The target is an archaeal restriction endonuclease.

Target sequence: MRRTDPGERWGDVVADSDATAAEYRDRGWTAVAAHPGDVNPVADAARVDVLLPGSEFEEANALVGDAEIDAVRVYAAAGEGVEYRLVVAEDDDAAVAVCVPTYLGTDEFEVLRAAADAAGALTVRLRPLDDRDVVEIDVTDPAVFFDEPADA

Starting minibinder sequence: SEYEFEYEVDVEELIKEKEIVIHVRAPDGGVALFPVLLEEVYGEPWVSIMLYIPDDYSPSEEILEELRKLKLELIKELNERVKEILENQ

In silico complex, binder last:
Amino acid sequence: MRRTDPGERWGDVVADSDATAAEYRDRGWTAVAAHPGDVNPVADAARVDVLLPGSEFEEANALVGDAEIDAVRVYAAAGEGVEYRLVVAEDDDAAVAVCVPTYLGTDEFEVLRAAADAAGALTVRLRPLDDRDVVEIDVTDPAVFFDEPADA
Amino acid sequence: SEYEFEYEVDVEELIKEKEIVIHVRAPDGGVALFPVLLEEVYGEPWVSIMLYIPDDYSPSEEILEELRKLKLELIKELNERVKEILENQ
Repeated sequence: MRRTDPGERWGDVVADSDATAAEYRDRGWTAVAAHPGDVNPVADAARVDVLLPGSEFEEANALVGDAEIDAVRVYAAAGEGVEYRLVVAEDDDAAVAVCVPTYLGTDEFEVLRAAADAAGALTVRLRPLDDRDVVEIDVTDPAVFFDEPADA
Repeated sequence: SEYEFEYEVDVEELIKEKEIVIHVRAPDGGVALFPVLLEEVYGEPWVSIMLYIPDDYSPSEEILEELRKLKLELIKELNERVKEILENQ
């Protein structure tokens, strides 16, 4: 018997994000595990908007807002009708990481995939509630976000 | 507004259980689900809502966009209400 089927997987992904950030911290990195309030696809811009608490947005901005992100890793999961993606942006030189869990309904996910493939990139845009600023993480190979790894 | 969605939100249950599911009836008669989670982030309450469309419901693009707008409005409203209630405890 499931607890809350539509939301059960999301809690697990958020917990995985927290654990991932903790693993970075164990290696001496500074890491933020984001806790999105909203994940909104903007397909015609090949973008996904992620709403964050203001203090969390400011920390992420301090770590990667102007950073030279040198790797984006994405971990995939799926629940009934929903695709989950944990996006991890790294700047190895600065030893910082920002972990951003996301979710999209399957239909929206496929529309976004098509748009991102056509554009040759996907943007993950972080923003605070008051919408004063943004942090953008560029996924320059859309397959990194959309495809499941072979050993997944 | 022009799009009449029917739903009920039990903020006391959200605070107690940390998660609820809002059933949102759309004008076309379909029902979308808003799973809601209450967490603590940097010592502050934080409410998140996701949009889940059951497999047997195919809303129009217009209704889907209005559902996304309602979700954002509820996120803003619930974050304000939960913070206010918890600060008075």

All structures and binding effects described here were computed, not measured.

The first candidate carried p.Pro35Phe/p.Glu39Tyr, which was predicted to help binding. Both positions lay on the binder's second strand. Pro35 had rested against target Pro6 and Gly7, and phenylalanine extended that contact to Asp5. Glu39 had only grazed target Val14 and His35, whereas tyrosine packed against both and hydrogen-bonded to Trp10. The rings plausibly covered this partly nonpolar surface better, although their contributions could not be separated here. This candidate became the template, the best design so far and the basis for further replacements.

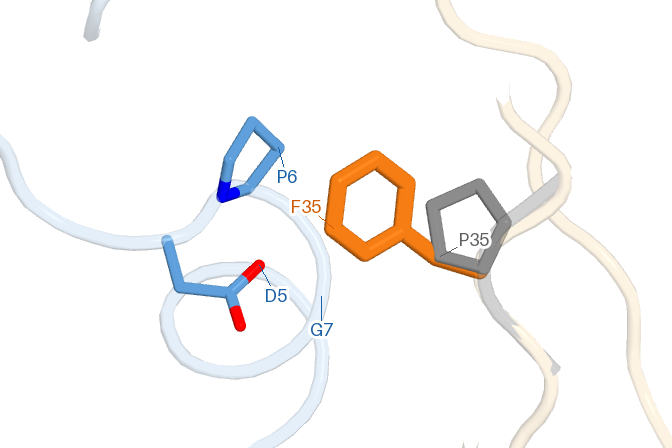
Binder p.Pro35Phe beside target Asp5, Pro6 and Gly7, with the old side chain gray, the new one orange and target residues blue. In every panel, a dashed line is a polar contact in that particular model; a bond that most other predictions lack is treated as absent in the text.

As a result of p.Tyr39Trp/p.Met50Tyr, predicted affinity decreased. Binder Trp39 still met target Val14 but lost His35 and the hydrogen bond to Trp10. On the third strand, Tyr50 kept methionine's contacts with target Pro6 and Tyr103 while exchanging Trp10 for Val82. Binder Val41 also parted from target Pro53. Either larger side chain may have fitted poorly, and neither was kept.

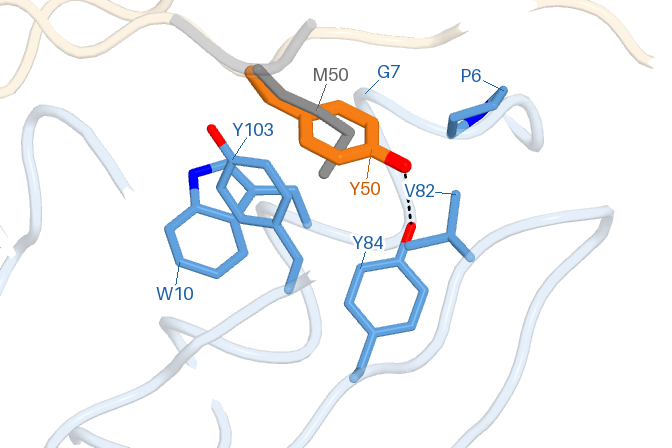
Binder p.Met50Tyr among target Pro6, Trp10, Val82, Tyr84 and Tyr103.

The p.Leu37Phe candidate was compared with the template, and its modelled binding was judged better. On the second strand, leucine had touched only target Trp10, while phenylalanine reached Gly7 too. Elsewhere, binder Ser48 gained a hydrogen bond to the backbone of target Pro36, and binder Tyr39 lost its bond to target Trp10. These mixed changes left the source of the gain uncertain. Phe37 was carried forward.

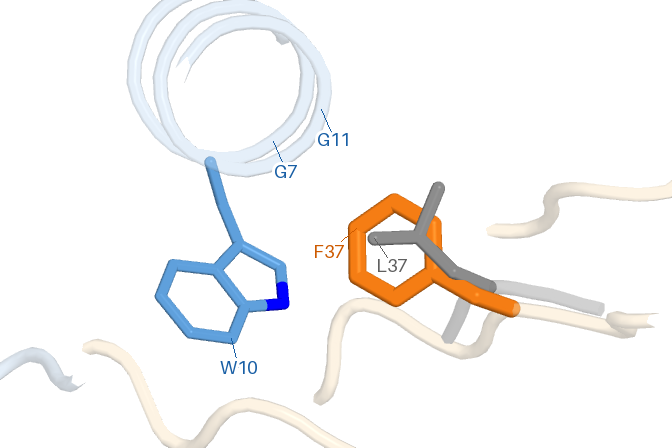
Binder p.Leu37Phe with target Gly7, Trp10 and Gly11.

With p.Lys71Ala, the computed interface was likely better than the template's. Lys71, on the binder's second helix, had formed a salt bridge with target Asp38 and a hydrogen bond to the backbone of Val39. Alanine made no lasting contact, and binder Ser48 lost its new hydrogen bond, but binder Ile75 now reached target Leu51. Removing a long, charged side chain may have let the helix settle more favorably; a salt bridge does not always repay the cost of taking its charges out of water. Ala71 joined the template.

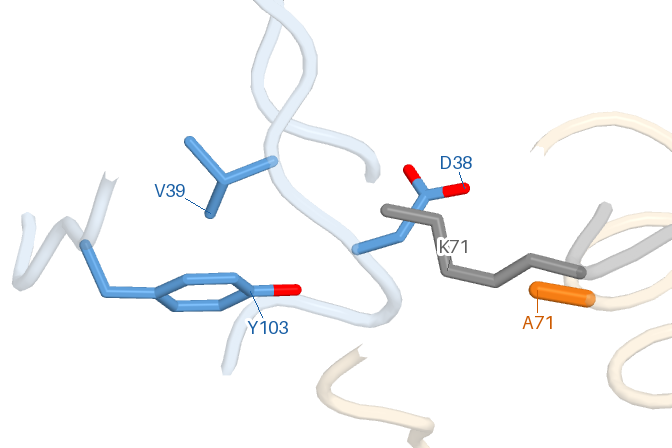
Binder p.Lys71Ala with target Asp38, Val39 and Tyr103.

Introducing p.Phe35His gave no appreciable shift in predicted binding. Phenylalanine had covered target Thr4, Pro6 and Gly7, while histidine touched only Gly7, and binder Arg68 gained a hydrogen bond to the backbone of target Val39. A smaller, more polar ring apparently sufficed, or the new bond compensated. The template kept Phe35.

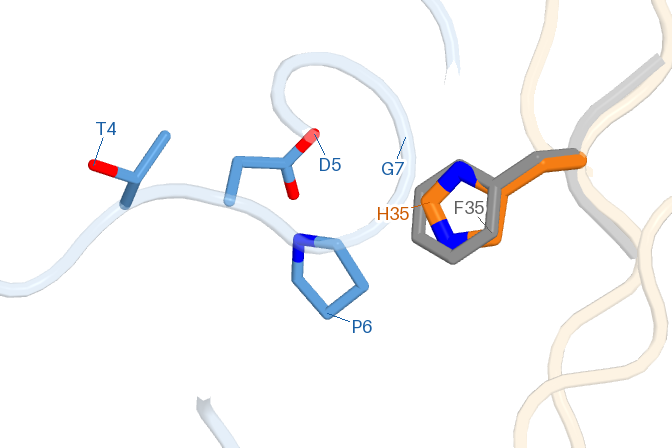
Binder p.Phe35His beside target Thr4, Asp5, Pro6 and Gly7.

For this binder, p.Phe35Tyr/p.Trp46Val was predicted to hinder binding severely. Tyr35 stayed against target Pro6 and Gly7 and traded contact with Thr4 for a hydrogen bond to Asp5. On the third strand, Trp46 had spanned target His35, Gly37, Leu51, Leu52 and Pro53 and hydrogen-bonded to the His35 backbone; valine reached only Pro53. Binder Val41 and Tyr42 lost packing as well. The missing indole ring seemed the likelier cause, though the paired change could not establish that. The template stood.

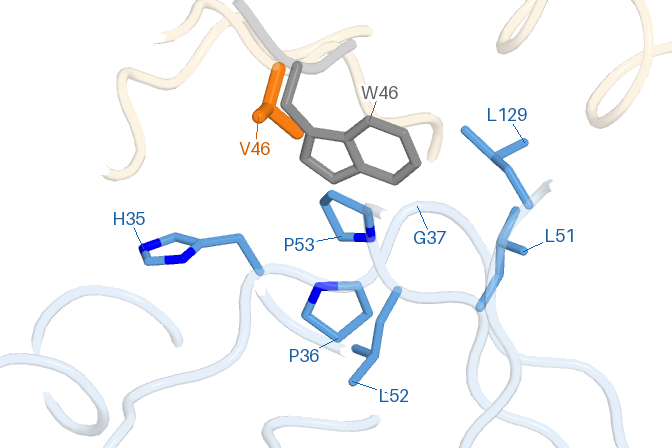
Binder p.Trp46Val among target His35, Gly37, Leu51, Leu52 and Pro53.

Following p.Met50Ser/p.Ile75Ala, expected affinity fell sharply. Binder Met50 had nestled among target Pro6, Trp10, Val82, Tyr84 and Tyr103, of which serine retained only Tyr103. On the second helix, Ile75 had leaned on target Asp38 and Leu51, whereas alanine merely brushed Gly37 and Leu51. Binder Val41 also lost target Pro53, and binder Tyr52 lost its hydrogen bond to the backbone of target Glu80. Both replacements removed nonpolar bulk, probably leaving the interface underfilled, and both were discarded.

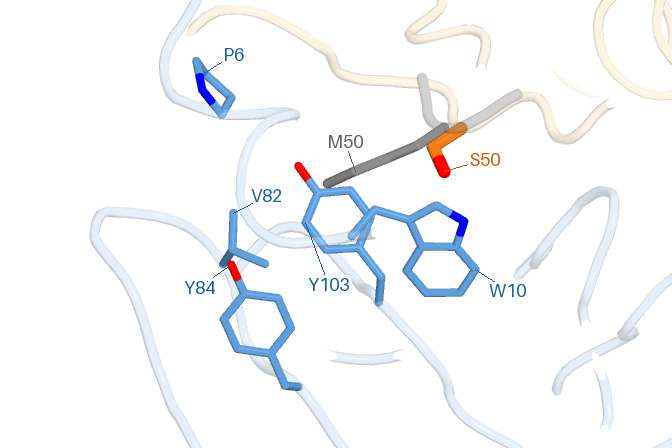
Binder p.Met50Ser among target Pro6, Trp10, Val82, Tyr84 and Tyr103.

Set against the template, p.Phe35Pro was judged worse in modelled binding. Restoring the starting residue preserved contact with target Pro6 and Gly7 but gave up Thr4. Since histidine had been tolerated while touching even less, coverage alone was an unlikely explanation. Proline lacks both a flat aromatic ring and a backbone NH, and it generally suits strands poorly. This single replacement supported keeping Phe35.

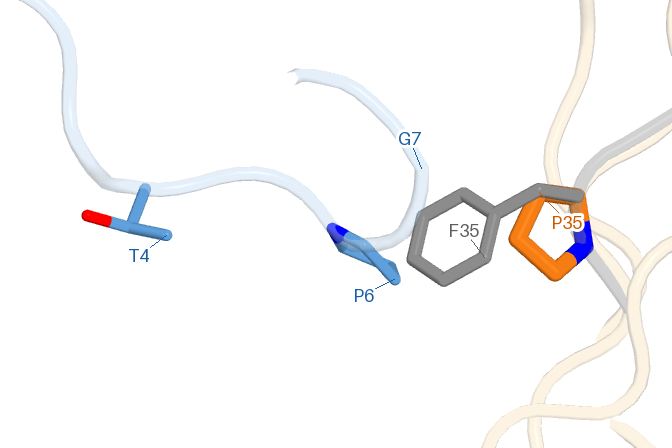
Binder p.Phe35Pro beside target Thr4, Pro6 and Gly7.

The computed interface for p.Trp46Glu was likely far worse than the template's. Like valine, glutamate touched only target Pro53, losing the rest of the packing and the hydrogen bond to the His35 backbone. Binder Ile75 also came away from target Asp38 and Leu51. This time position 46 had changed alone, so the loss could be assigned to it. A carboxylate presumably could not substitute for a broad ring that donated a hydrogen bond on a largely nonpolar patch. Trp46 stayed.

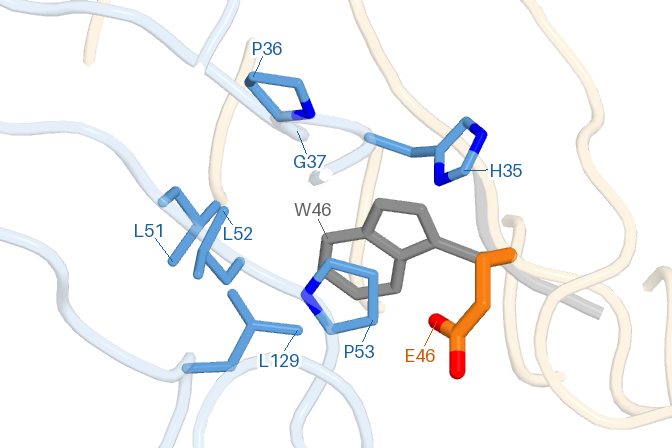
Binder p.Trp46Glu among target His35, Gly37, Leu51, Leu52 and Pro53.

Introducing p.Tyr42Asn/p.Leu51Met left predicted binding about where it was. In a binder loop, Tyr42 had lain against target Ser55 and Glu56 and hydrogen-bonded to Glu59. Asparagine lost Glu56 but bonded to both Ser55 and Glu59, suggesting that this polar patch accepted a smaller donor. Binder position 51, on the third strand, only skimmed target Tyr103 with either side chain. Neither replacement was adopted.

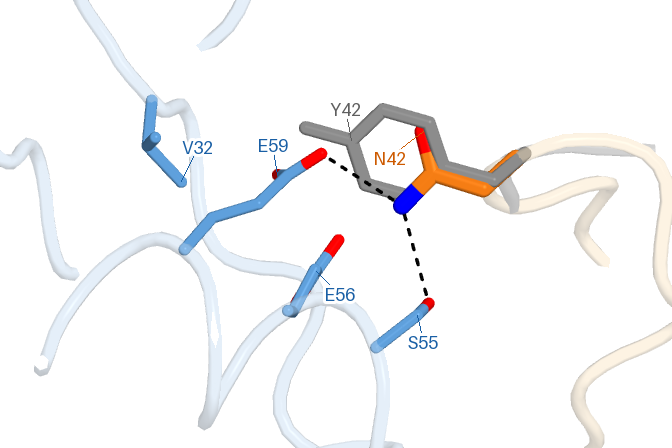
Binder p.Tyr42Asn with target Val32, Ser55, Glu56 and Glu59.

For this binder, p.Phe37Val was predicted to be binding-neutral. Phenylalanine had contacted target Gly7 and Trp10, while valine had no persistent partner. Valine generally suits strands, but the contacts did not explain why it matched phenylalanine when leucine, in an earlier template, had not. Phe37 remained.

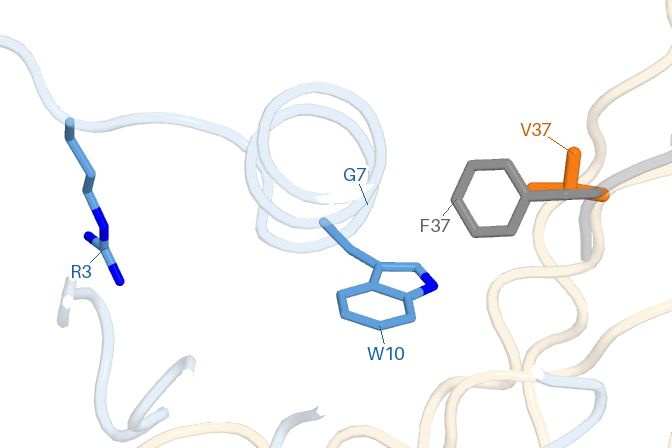
Binder p.Phe37Val with target Arg3, Gly7 and Trp10.

After p.Tyr42His, expected affinity held. Histidine gave up target Glu56, packed against Ser55 and Glu59, and preserved the hydrogen bond to Glu59. Tyrosine, asparagine and histidine had all made that bond, so hydrogen bonding may have mattered more than size in this binder loop. The template was unchanged.

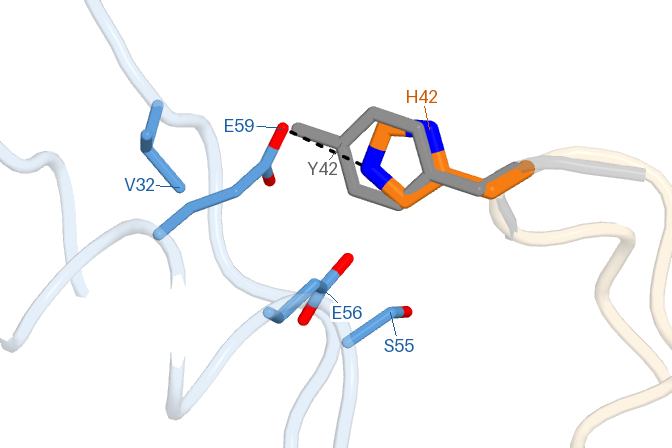
Binder p.Tyr42His with target Val32, Ser55, Glu56 and Glu59.

The p.Leu33Val candidate was judged equivalent to the template in modelled binding. Leu33, on the binder's second strand, had made only glancing contact with target Thr4, and the shorter valine made none consistently. There was apparently little to lose at this edge of the interface, and leucine was retained.

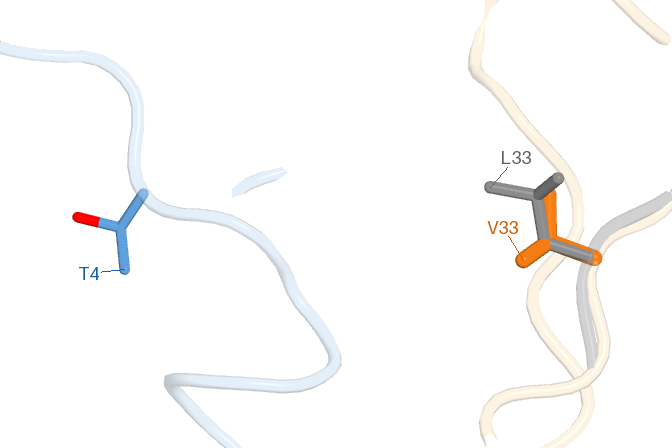
Binder p.Leu33Val near target Thr4.

With p.Ile49Tyr/p.Arg68Tyr, the computed interface was likely much worse than the template's. Position 49, on the third strand, kept its backbone hydrogen bonds to target Gly37 and Tyr103. On the second helix, Arg68 had formed a salt bridge with target Glu108, hydrogen-bonded to Asn40 and rested on Pro41; tyrosine kept only Pro41. Binder Ile75 also lost target Asp38. Losing arginine's polar contacts was a plausible cause, but the bulkier Tyr49 might also have disturbed the binder's own packing. The pair was dropped.

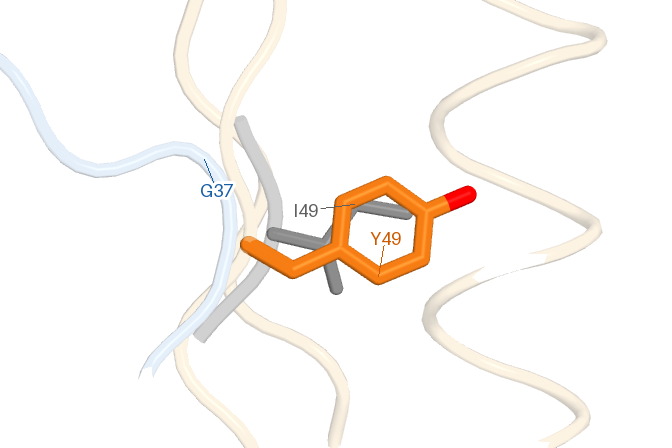
Binder p.Ile49Tyr beside target Gly37.

Introducing p.Tyr39Thr/p.Tyr52Gln brought a decline in predicted binding. Binder Thr39 no longer reached target Val14 or His35. On the third strand, Tyr52 had packed against target Pro6 and Val82 and bonded to the Glu80 backbone, while glutamine scarcely met any of them. Binder Phe35 lost target Gly7, and binder Trp46 exchanged packing on target His35 and Leu51 for Pro36. One or both tyrosines probably helped seat the sheet, and both stayed in the template.

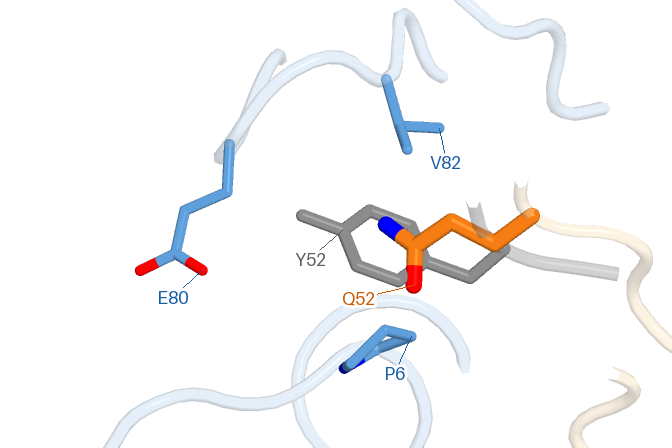
Binder p.Tyr52Gln with target Pro6, Glu80 and Val82.

The replacement p.Glu19Gln was predicted to be neutral for binding. Glu19, on the binder's first strand, had lain against target Arg3 and formed a salt bridge with it, whereas uncharged glutamine held no stable contact. That ion pair seemed to contribute little, perhaps because water competed for it. Glu19 was left in place.

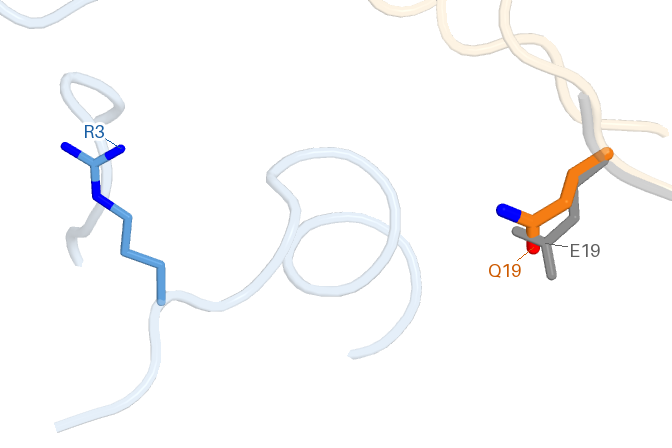
Binder p.Glu19Gln near target Arg3.

The best design overall was the fourth candidate, carrying p.Pro35Phe/p.Leu37Phe/p.Glu39Tyr/p.Lys71Ala. Its predicted binding was far better than that of the starting design, and its interface was modelled with confidence.

Final sequence: SEYEFEYEVDVEELIKEKEIVIHVRAPDGGVALFFVFLYEVYGEPWVSIMLYIPDDYSPSEEILEELRKLALELIKELNERVKEILENQ

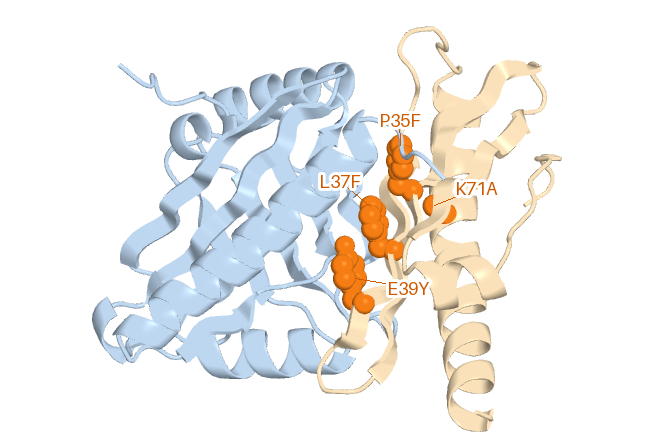
The whole final complex, with the target pale blue, the binder pale orange and side chains that differ from the start as orange spheres.

The predictions favored a binder whose third strand paired with target Gly37 through the Ile49 backbone and presented large nonpolar side chains. The clearest requirement was binder Trp46, lying across target His35 and Leu51 to Pro53. Paired replacements gave less direct support to hydrophobic Met50 and Ile75, to tyrosines at binder positions 39 and 52, and to positively charged Arg68 opposite target Glu108.

Elsewhere on the binder, the predictions preferred phenylalanine or histidine to proline at 35, and alanine to lysine at 71. Position 37 accepted phenylalanine or valine, position 42 accepted several hydrogen-bond donors facing target Glu59, and positions 19 and 33 tolerated conservative changes. The main things to avoid were a small or acidic residue at 46, shrinking 50 and 75 together, and placing tyrosines at both 49 and 68. Extra bulk was no general remedy either, since Trp39 combined with Tyr50 also lowered predicted affinity.